User: The target is a Pedobacter TerB family tellurite resistance protein: MLRRDLLTAEIKKLAEALARILHLKTEGKTEEADQKLLDLLQIEYNLTDADLQVMDETEFSAFLKASAFPAEKLDVLSQILYSIFDPAHSTPKNKSLAIKLGQTYQLLITEHRTINMINLDREDVVKKYLSTNS

The starting nanobody is: QVQLVESGGGLVQAGGSLRLSCAASGITVSDYVMAWYRQDPGKQRALVARILIKGITFYDDSVKGRFTISRDNAKNTVHLQMNSLKPEDTAVYYCNAVSANARDEYWGQGTQVTVSS

Predicted structure:
Amino acid sequence: MLRRDLLTAEIKKLAEALARILHLKTEGKTEEADQKLLDLLQIEYNLTDADLQVMDETEFSAFLKASAFPAEKLDVLSQILYSIFDPAHSTPKNKSLAIKLGQTYQLLITEHRTINMINLDREDVVKKYLSTNS
Amino acid sequence: QVQLVESGGGLVQAGGSLRLSCAASGITVSDYVMAWYRQDPGKQRALVARILIKGITFYDDSVKGRFTISRDNAKNTVHLQMNSLKPEDTAVYYCNAVSANARDEYWGQGTQVTVSS
């Protein structure tokens, strides 16, 4: 049984780590930030870069279901994936990320009833990307 | 030099079993995403089963409950246990390895599986 105060402290630490990494992007250190985001995925979500890249849509859906992340942790996952995602470029890797982002937003909405304006805006960006780069 | 060598294919009657093996050299299978793919004549290779570096497994719907992918780290091999085989399982089966950083990908030469009715 997960205690609420332990979950809150873990999410706060995770959010602070993400904020420090995203600050690197504001400094133009995009490659360093992206590597640190991948490191965070491995540490906090047990996802290696290879795992993320090789899983197709069906496999990623099964991964999310089996992992059963709390809504707050799943929301941070969406922020990490969105930070790696580059909507200005059409590559197979970026398209794969867009699909996985869409799955993450749908899970947040449908299974956890988590709706916020940032995620709605980002989901719109992802949907437009997929419709243009299919 | 990296090599993946498949073995264990052959001819089997429907309802039978086969165990495919992929012996790896030049890599450590526990550090790689390992998979089995199949190829039908004139078609693209299709995923059959995958095992992630952390041990999570995935299967194509057509083989769920019948096939099992596993790693034997002591022997540096990956296996595909194929039970309740059907004629439609007939194909060339390939072992695949992807490095943790996703920059290196390796394929075996393939092993033929033929299921007679």
């Amino acid at each position: 049984m997960l205690r609420r105060d332990l979950l809150t402290a873990e999410i706060k630490k995770l959010a602070e780590a993400l904020a420090r990494i995203l600050h690197l992007k504001t400094e133009g250190k995009t490659e360093e930030a992206d590597q640190k985001l991948l490191d965070l995925l491995q540490i906090e979500y047990n996802l290696t870069d290879a795992d993320l890249q090789v899983m197709d849509e069906t496999e990623f859906s099964a991964f999310l279901k089996a992992s059963a992340f709390p809504a707050e942790k799943l929301d941070v996952l969406s922020q990490i994936l969105y930070s790696i995602f580059d909507p200005a470029h059409s590559t197979p890797k970026n398209k794969s990320l867009a699909i996985k982002l869409g799955q993450t937003y749908q899970l947040l909405i449908t299974e956890h009833r988590t709706i916020n304006m940032i995620n709605l805006d980002r989901e719109d960006v992802v949907k437009k990307y997929l419709s243009t780069n299919s | 030099q990296v090599q993946l060598v498949e073995s264990g294919g052959g001819l089997v009657q429907a309802g039978g079993s086969l165990r495919l093996s992929c012996a790896a050299s030049g890599i450590t299978v526990s550090d790689y995403v390992m998979a089995w793919y199949r190829q039908d004549p004139g078609k693209q290779r299709a995923l059959v089963a995958r095992i992630l570096i952390k041990g999570i497994t995935f299967y194509d719907d057509s083989v769920k409950g019948r096939f099992t992918i596993s790693r034997d780290n002591a022997k540096n091999t990956v296996h595909l246990q194929m039970n309740s085989l059907k004629p439609e399982d007939t194909a060339v089966y390939y072992c695949n390895a992807v490095s943790a950083n996703a920059r290196d990908e390796y394929w075996g030469q393939g092993t033929q599986v033929t299921v007679s009715s």

Where do they meet?

Advisor: At a largely helical patch mixing acidic and hydrophobic residues, from target Asn46 to Phe63. The nanobody's CDR2 loop supplies most contacts, helped by CDR1 and CDR3. Numbering is sequential along each chain. All structures and effects on binding here are computed, not measured.

User: What about arginine in place of binder Leu52, with asparagine in place of Phe58?

Advisor: Predicted affinity is lower. In CDR2, Leu52 rests against target Asp51, and Phe58 covers target Met55, Glu59 and Ala62. Losing hydrophobic cover may be the cost, but the variant cannot be placed reliably.

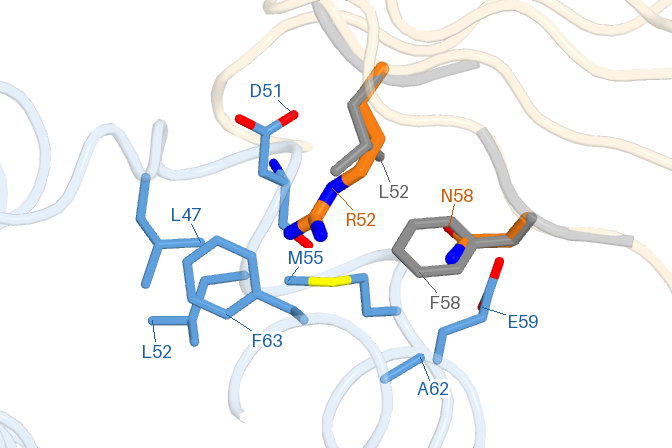
Arg52 and Asn58 overlaid on the earlier pose near target Asp51 and Met55, with old side chains gray, new ones orange and target residues blue. Only one of the repeated predictions is pictured each time, with dashes for its possible hydrogen bonds; the text follows the consensus of the predictions, so the two can differ.

User: And aspartate in place of Phe58, alone?

Advisor: It scores below the starting design. Its pose is uncertain, but aspartate removes the ring and probably brings negative charge near target Glu59.

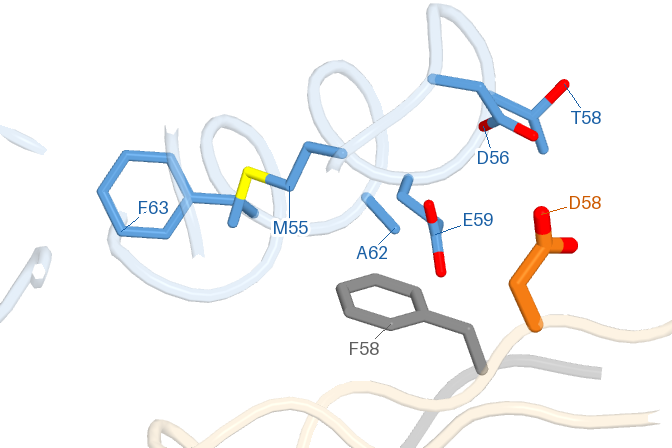
Aspartate replacing Phe58, near target Met55 and Glu59.

User: Glutamine in place of Arg50, with lysine in place of Phe58?

Advisor: This step is expected to reduce affinity. CDR2's Arg50 forms a salt bridge with target Glu59 and hydrogen-bonds to the target's Val54 backbone. Neutral glutamine cannot keep that bridge, though without a dependable pose the cause stays unclear.

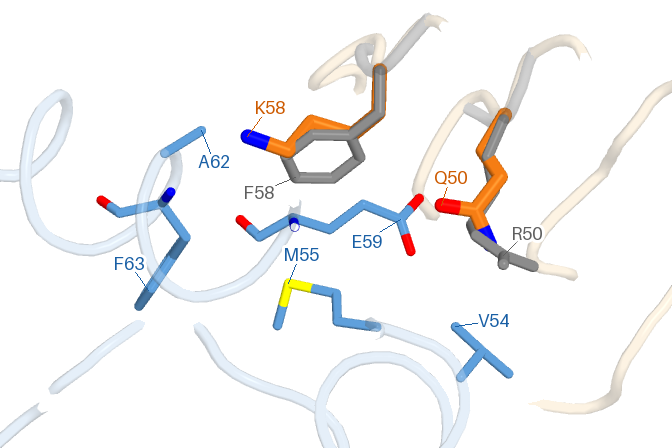
Gln50 and Lys58 overlaid on the earlier pose near target Val54 and Glu59.

User: Methionine in place of Ile56?

Advisor: Predicted affinity is much higher, and this becomes the working design. Isoleucine at this CDR2 position touches target Phe63; methionine also reaches Ala62. Its longer, unbranched chain probably fits this nonpolar helix surface better.

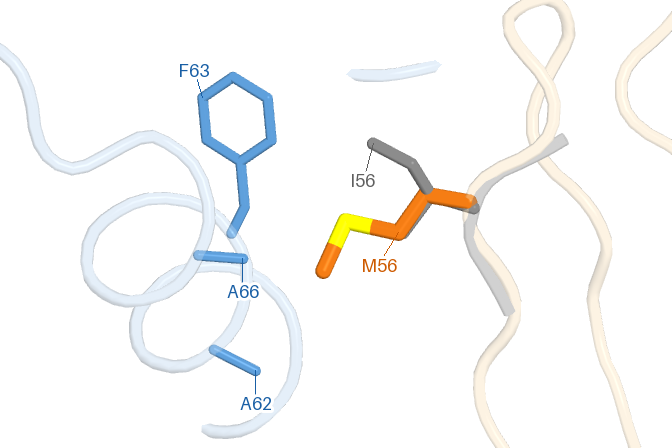
Methionine replacing Ile56, near target Ala62 and Phe63.

User: Lysine in place of Arg50?

Advisor: It scores below the working design. Lysine keeps the salt bridge and hydrogen bond, but both it and binder Val98 lose packing against target Val54. Although binder Lys54 gains contacts, positive charge alone seems insufficient at position 50.

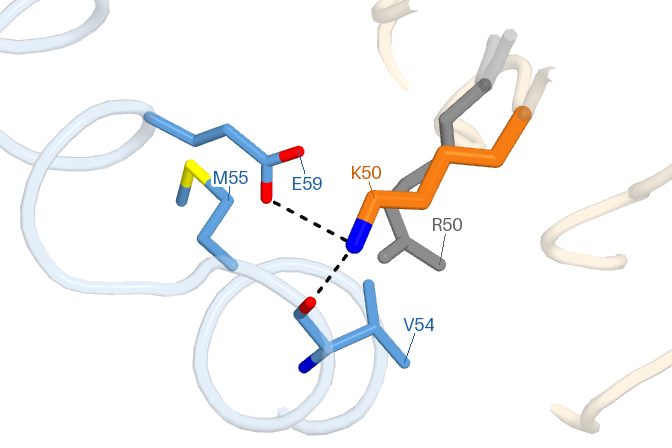
Lysine replacing Arg50, near target Val54 and Glu59.

User: Isoleucine in place of both Val33 and Phe58?

Advisor: Predicted affinity is far lower. Beforehand, CDR1's Val33 touches target Ala50, and Phe58 lies against target Met55 and Glu59. Hydrophobicity is retained, so shape may matter, but no trustworthy pose shows how.

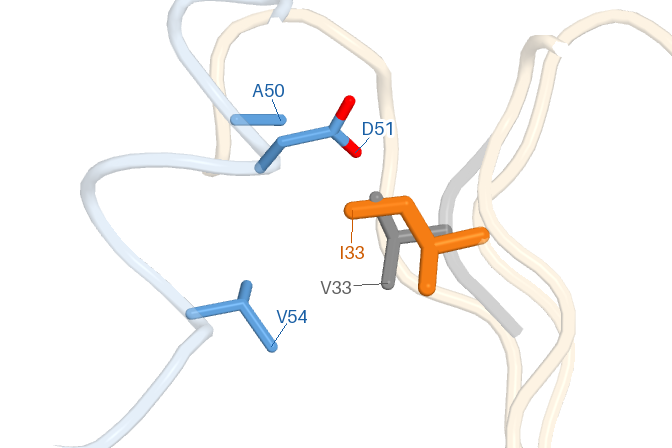
Isoleucine replacing Val33, near target Ala50 and Val54.

User: Asparagine in place of both Asp31 and Lys54?

Advisor: The pair is expected to enhance affinity greatly, and both join the working design. Lys54 merely leans on target Asn46; Asn54 also hydrogen-bonds to that residue's backbone, while its own backbone bonds to target Asp51. Position 31 in CDR1 makes no lasting contact either way. The new bonds plausibly help, but so might removing negative charge near an acidic target.

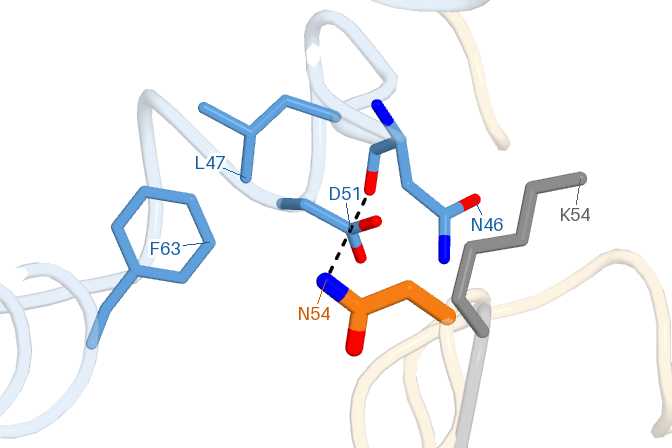
Asparagine replacing Lys54, near target Asn46 and Asp51.

User: Arginine in place of Met56?

Advisor: This scores far below the working design. Arginine still touches target Phe63 but trades packing against Ala62 for a hydrogen bond to its backbone. A charged group probably suits this nonpolar spot poorly.

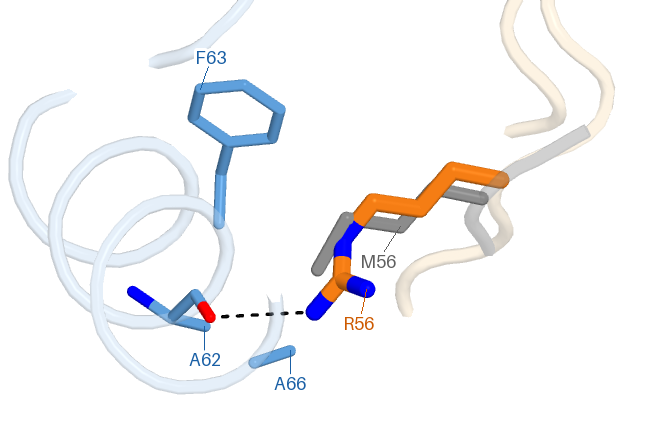
Arginine replacing Met56, near target Ala62 and Phe63.

User: Alanine in place of Met34, with phenylalanine in place of Leu52?

Advisor: Predicted affinity is essentially unchanged, so neither is kept. Leucine contacts target Asp51 and Met55, and the larger ring adds Val54 and Glu59. Nearby, binder Met56 shifts from target Ala62 to Met55, and binder Phe58 from target Met55 to Thr58. Position 34 in CDR1 has no stable contact before or after.

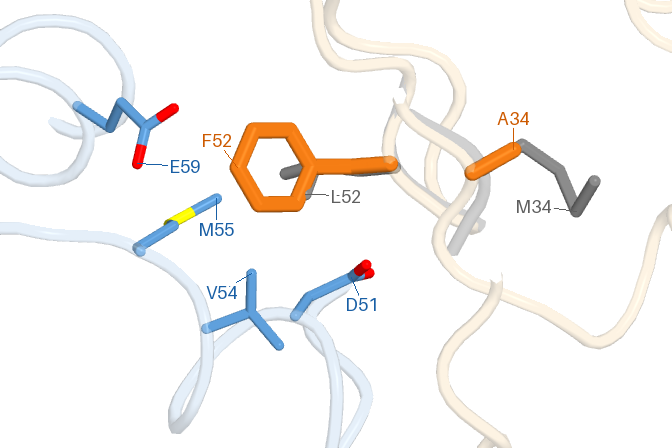
The Ala34 and Phe52 substitutions, with target Asp51, Val54, Met55 and Glu59.

User: Phenylalanine in place of Leu52, with serine in place of Ala100?

Advisor: It scores about level with the working design, which stands. The ring makes the same broader contacts, and Ser100 in CDR3 preserves alanine's backbone hydrogen bond with target Ala50. More contact need not mean higher predicted affinity.

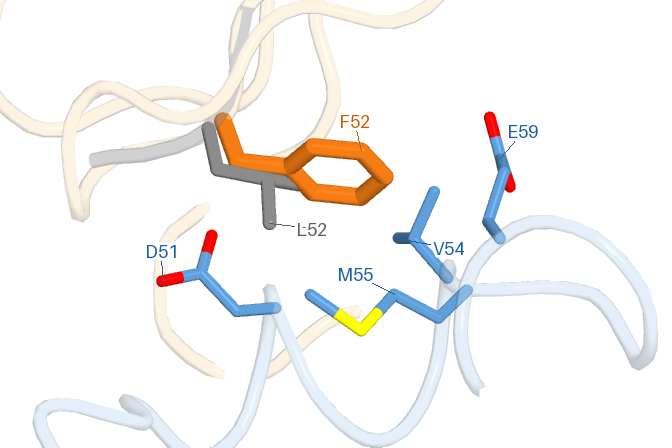
Phenylalanine replacing Leu52, near target Val54 and Met55.

User: Phenylalanine in place of Leu52, with proline in place of Ala102?

Advisor: Predicted affinity is higher, and both substitutions are carried forward. Phe52 sits as before. In CDR3, proline gives up alanine's contacts with target Ala50 and Gln53, and binder Ala100 loses its backbone hydrogen bond, so the contacts do not explain the gain. The other Phe52 pairings hint at a role for proline, perhaps stiffening the loop, but this step does not isolate it.

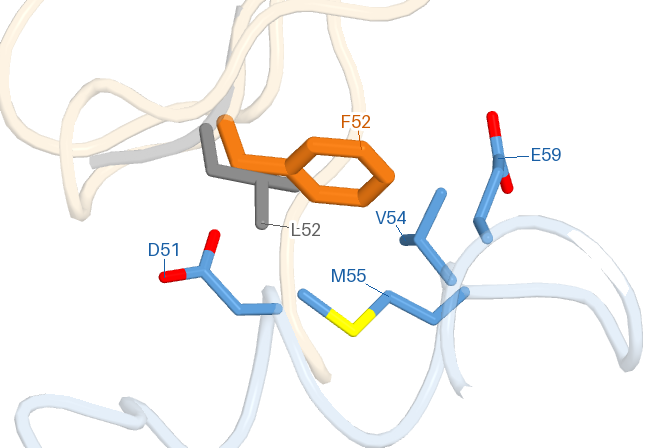
Phenylalanine replacing Leu52, near target Asp51 and Glu59.

User: Leucine in place of Met56, with tryptophan in place of Ala100?

Advisor: Together they are expected to reduce affinity. Met56 now spans target Met55, Glu59 and Phe63, whereas leucine reaches only Phe63. Tryptophan keeps alanine's contacts with target Asp49 and Ala50 and adds Gln53. Either leucine's shorter reach or tryptophan's bulk could be responsible.

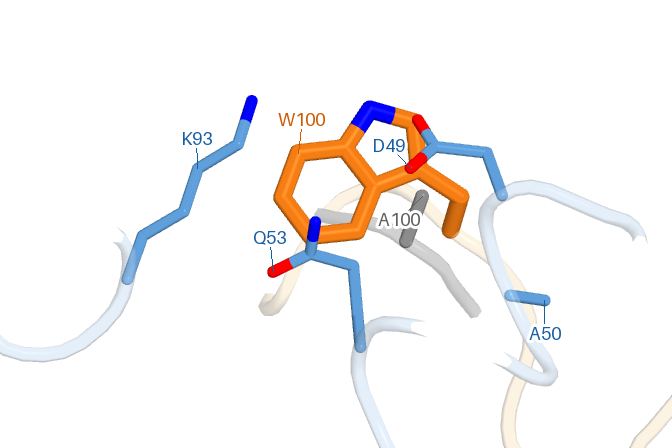
Tryptophan replacing Ala100, near target Asp49, Ala50 and Gln53.

User: Tyrosine in place of Val33, with glycine in place of Ile53?

Advisor: Predicted affinity is much lower. Tyrosine retains valine's contacts with target Ala50 and Val54 and adds hydrogen bonds to Asp51. Glycine, however, loses isoleucine's packing against target Thr48 and its backbone bond to Asp51. Binder Phe52 also loses target Val54 and Glu59, and binder Asn54 its bond to target Asp51.

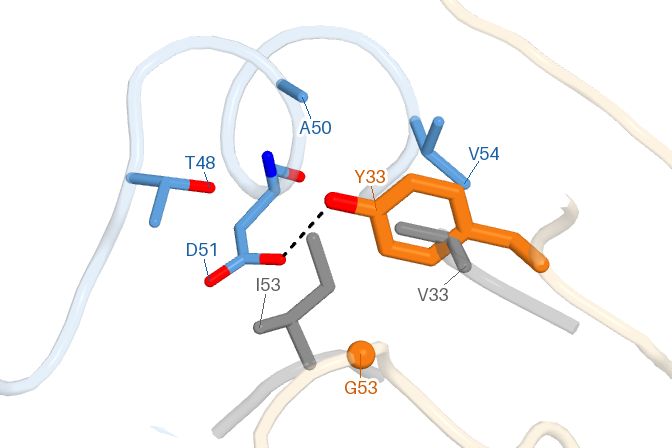
The Tyr33 and Gly53 substitutions, near target Thr48 and Asp51.

User: Tyrosine in place of Val33, with lysine in place of Ile53?

Advisor: This too scores far below the working design. Tyrosine bonds as before, lysine finds no steady partner, and Phe52 loses the same contacts. Tyrosine may crowd CDR2, but both steps also remove Ile53, so the causes cannot be separated.

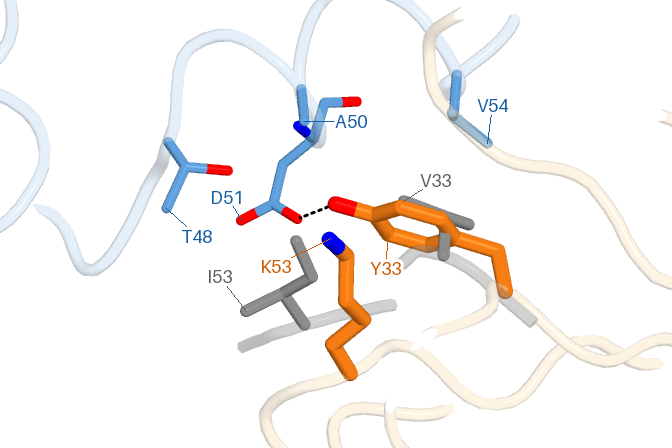
The Tyr33 and Lys53 substitutions, near target Thr48 and Asp51.

User: Threonine in place of Asn54, with glycine in place of Ser99?

Advisor: The prediction is for lower affinity. Threonine keeps asparagine's hydrogen bonds and exchanges packing against target Asp51 for another bond to it, while binder Met56 loses target Glu59. Position 99 in CDR3 only grazes the target either way. Lost packing or a loop loosened by glycine could account for the drop.

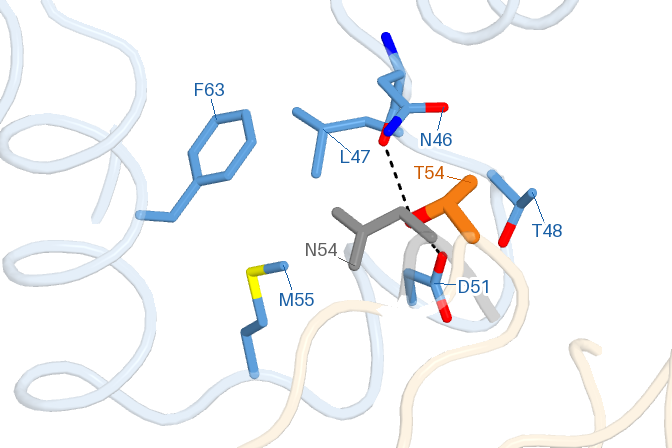
Threonine replacing Asn54, near target Asn46 and Asp51.

User: Which design comes out best?

Advisor: The one carrying Asn31, Phe52, Asn54, Met56 and Pro102, with a confidently modelled interface and predicted affinity far above the start: QVQLVESGGGLVQAGGSLRLSCAASGITVSNYVMAWYRQDPGKQRALVARIFINGMTFYDDSVKGRFTISRDNAKNTVHLQMNSLKPEDTAVYYCNAVSANPRDEYWGQGTQVTVSS

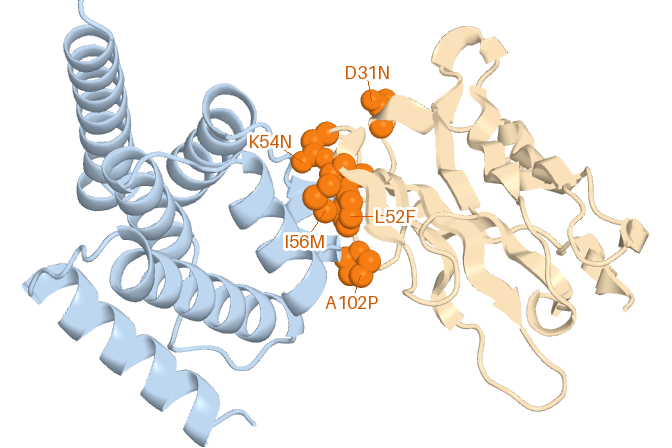
The final complex, with the target pale blue, the binder pale orange and side chains that differ from the start as orange spheres.

User: What does this target want from a binder?

Advisor: The predictions favor a largely hydrophobic CDR2 with well-placed polar anchors. Binder Arg50 pairs with target Glu59 while covering Val54, and binder Asn54 hydrogen-bonds to target Asn46 and Asp51. Position 56 does best with a long, flexible, nonpolar chain reaching target Phe63. Binder Phe52 spreads across the site's centre, though it brings a gain only alongside Pro102 among the pairings tried.

They also favor keeping aromatic Phe58 and, on evidence from paired substitutions only, small Val33 and nonpolar Ile53. Binder Val98 and Ala100 add CDR3 packing. Avoid arginine at 56, lysine at 50, losing the ring at 58, and extra hydrogen bonds that come at the expense of packing.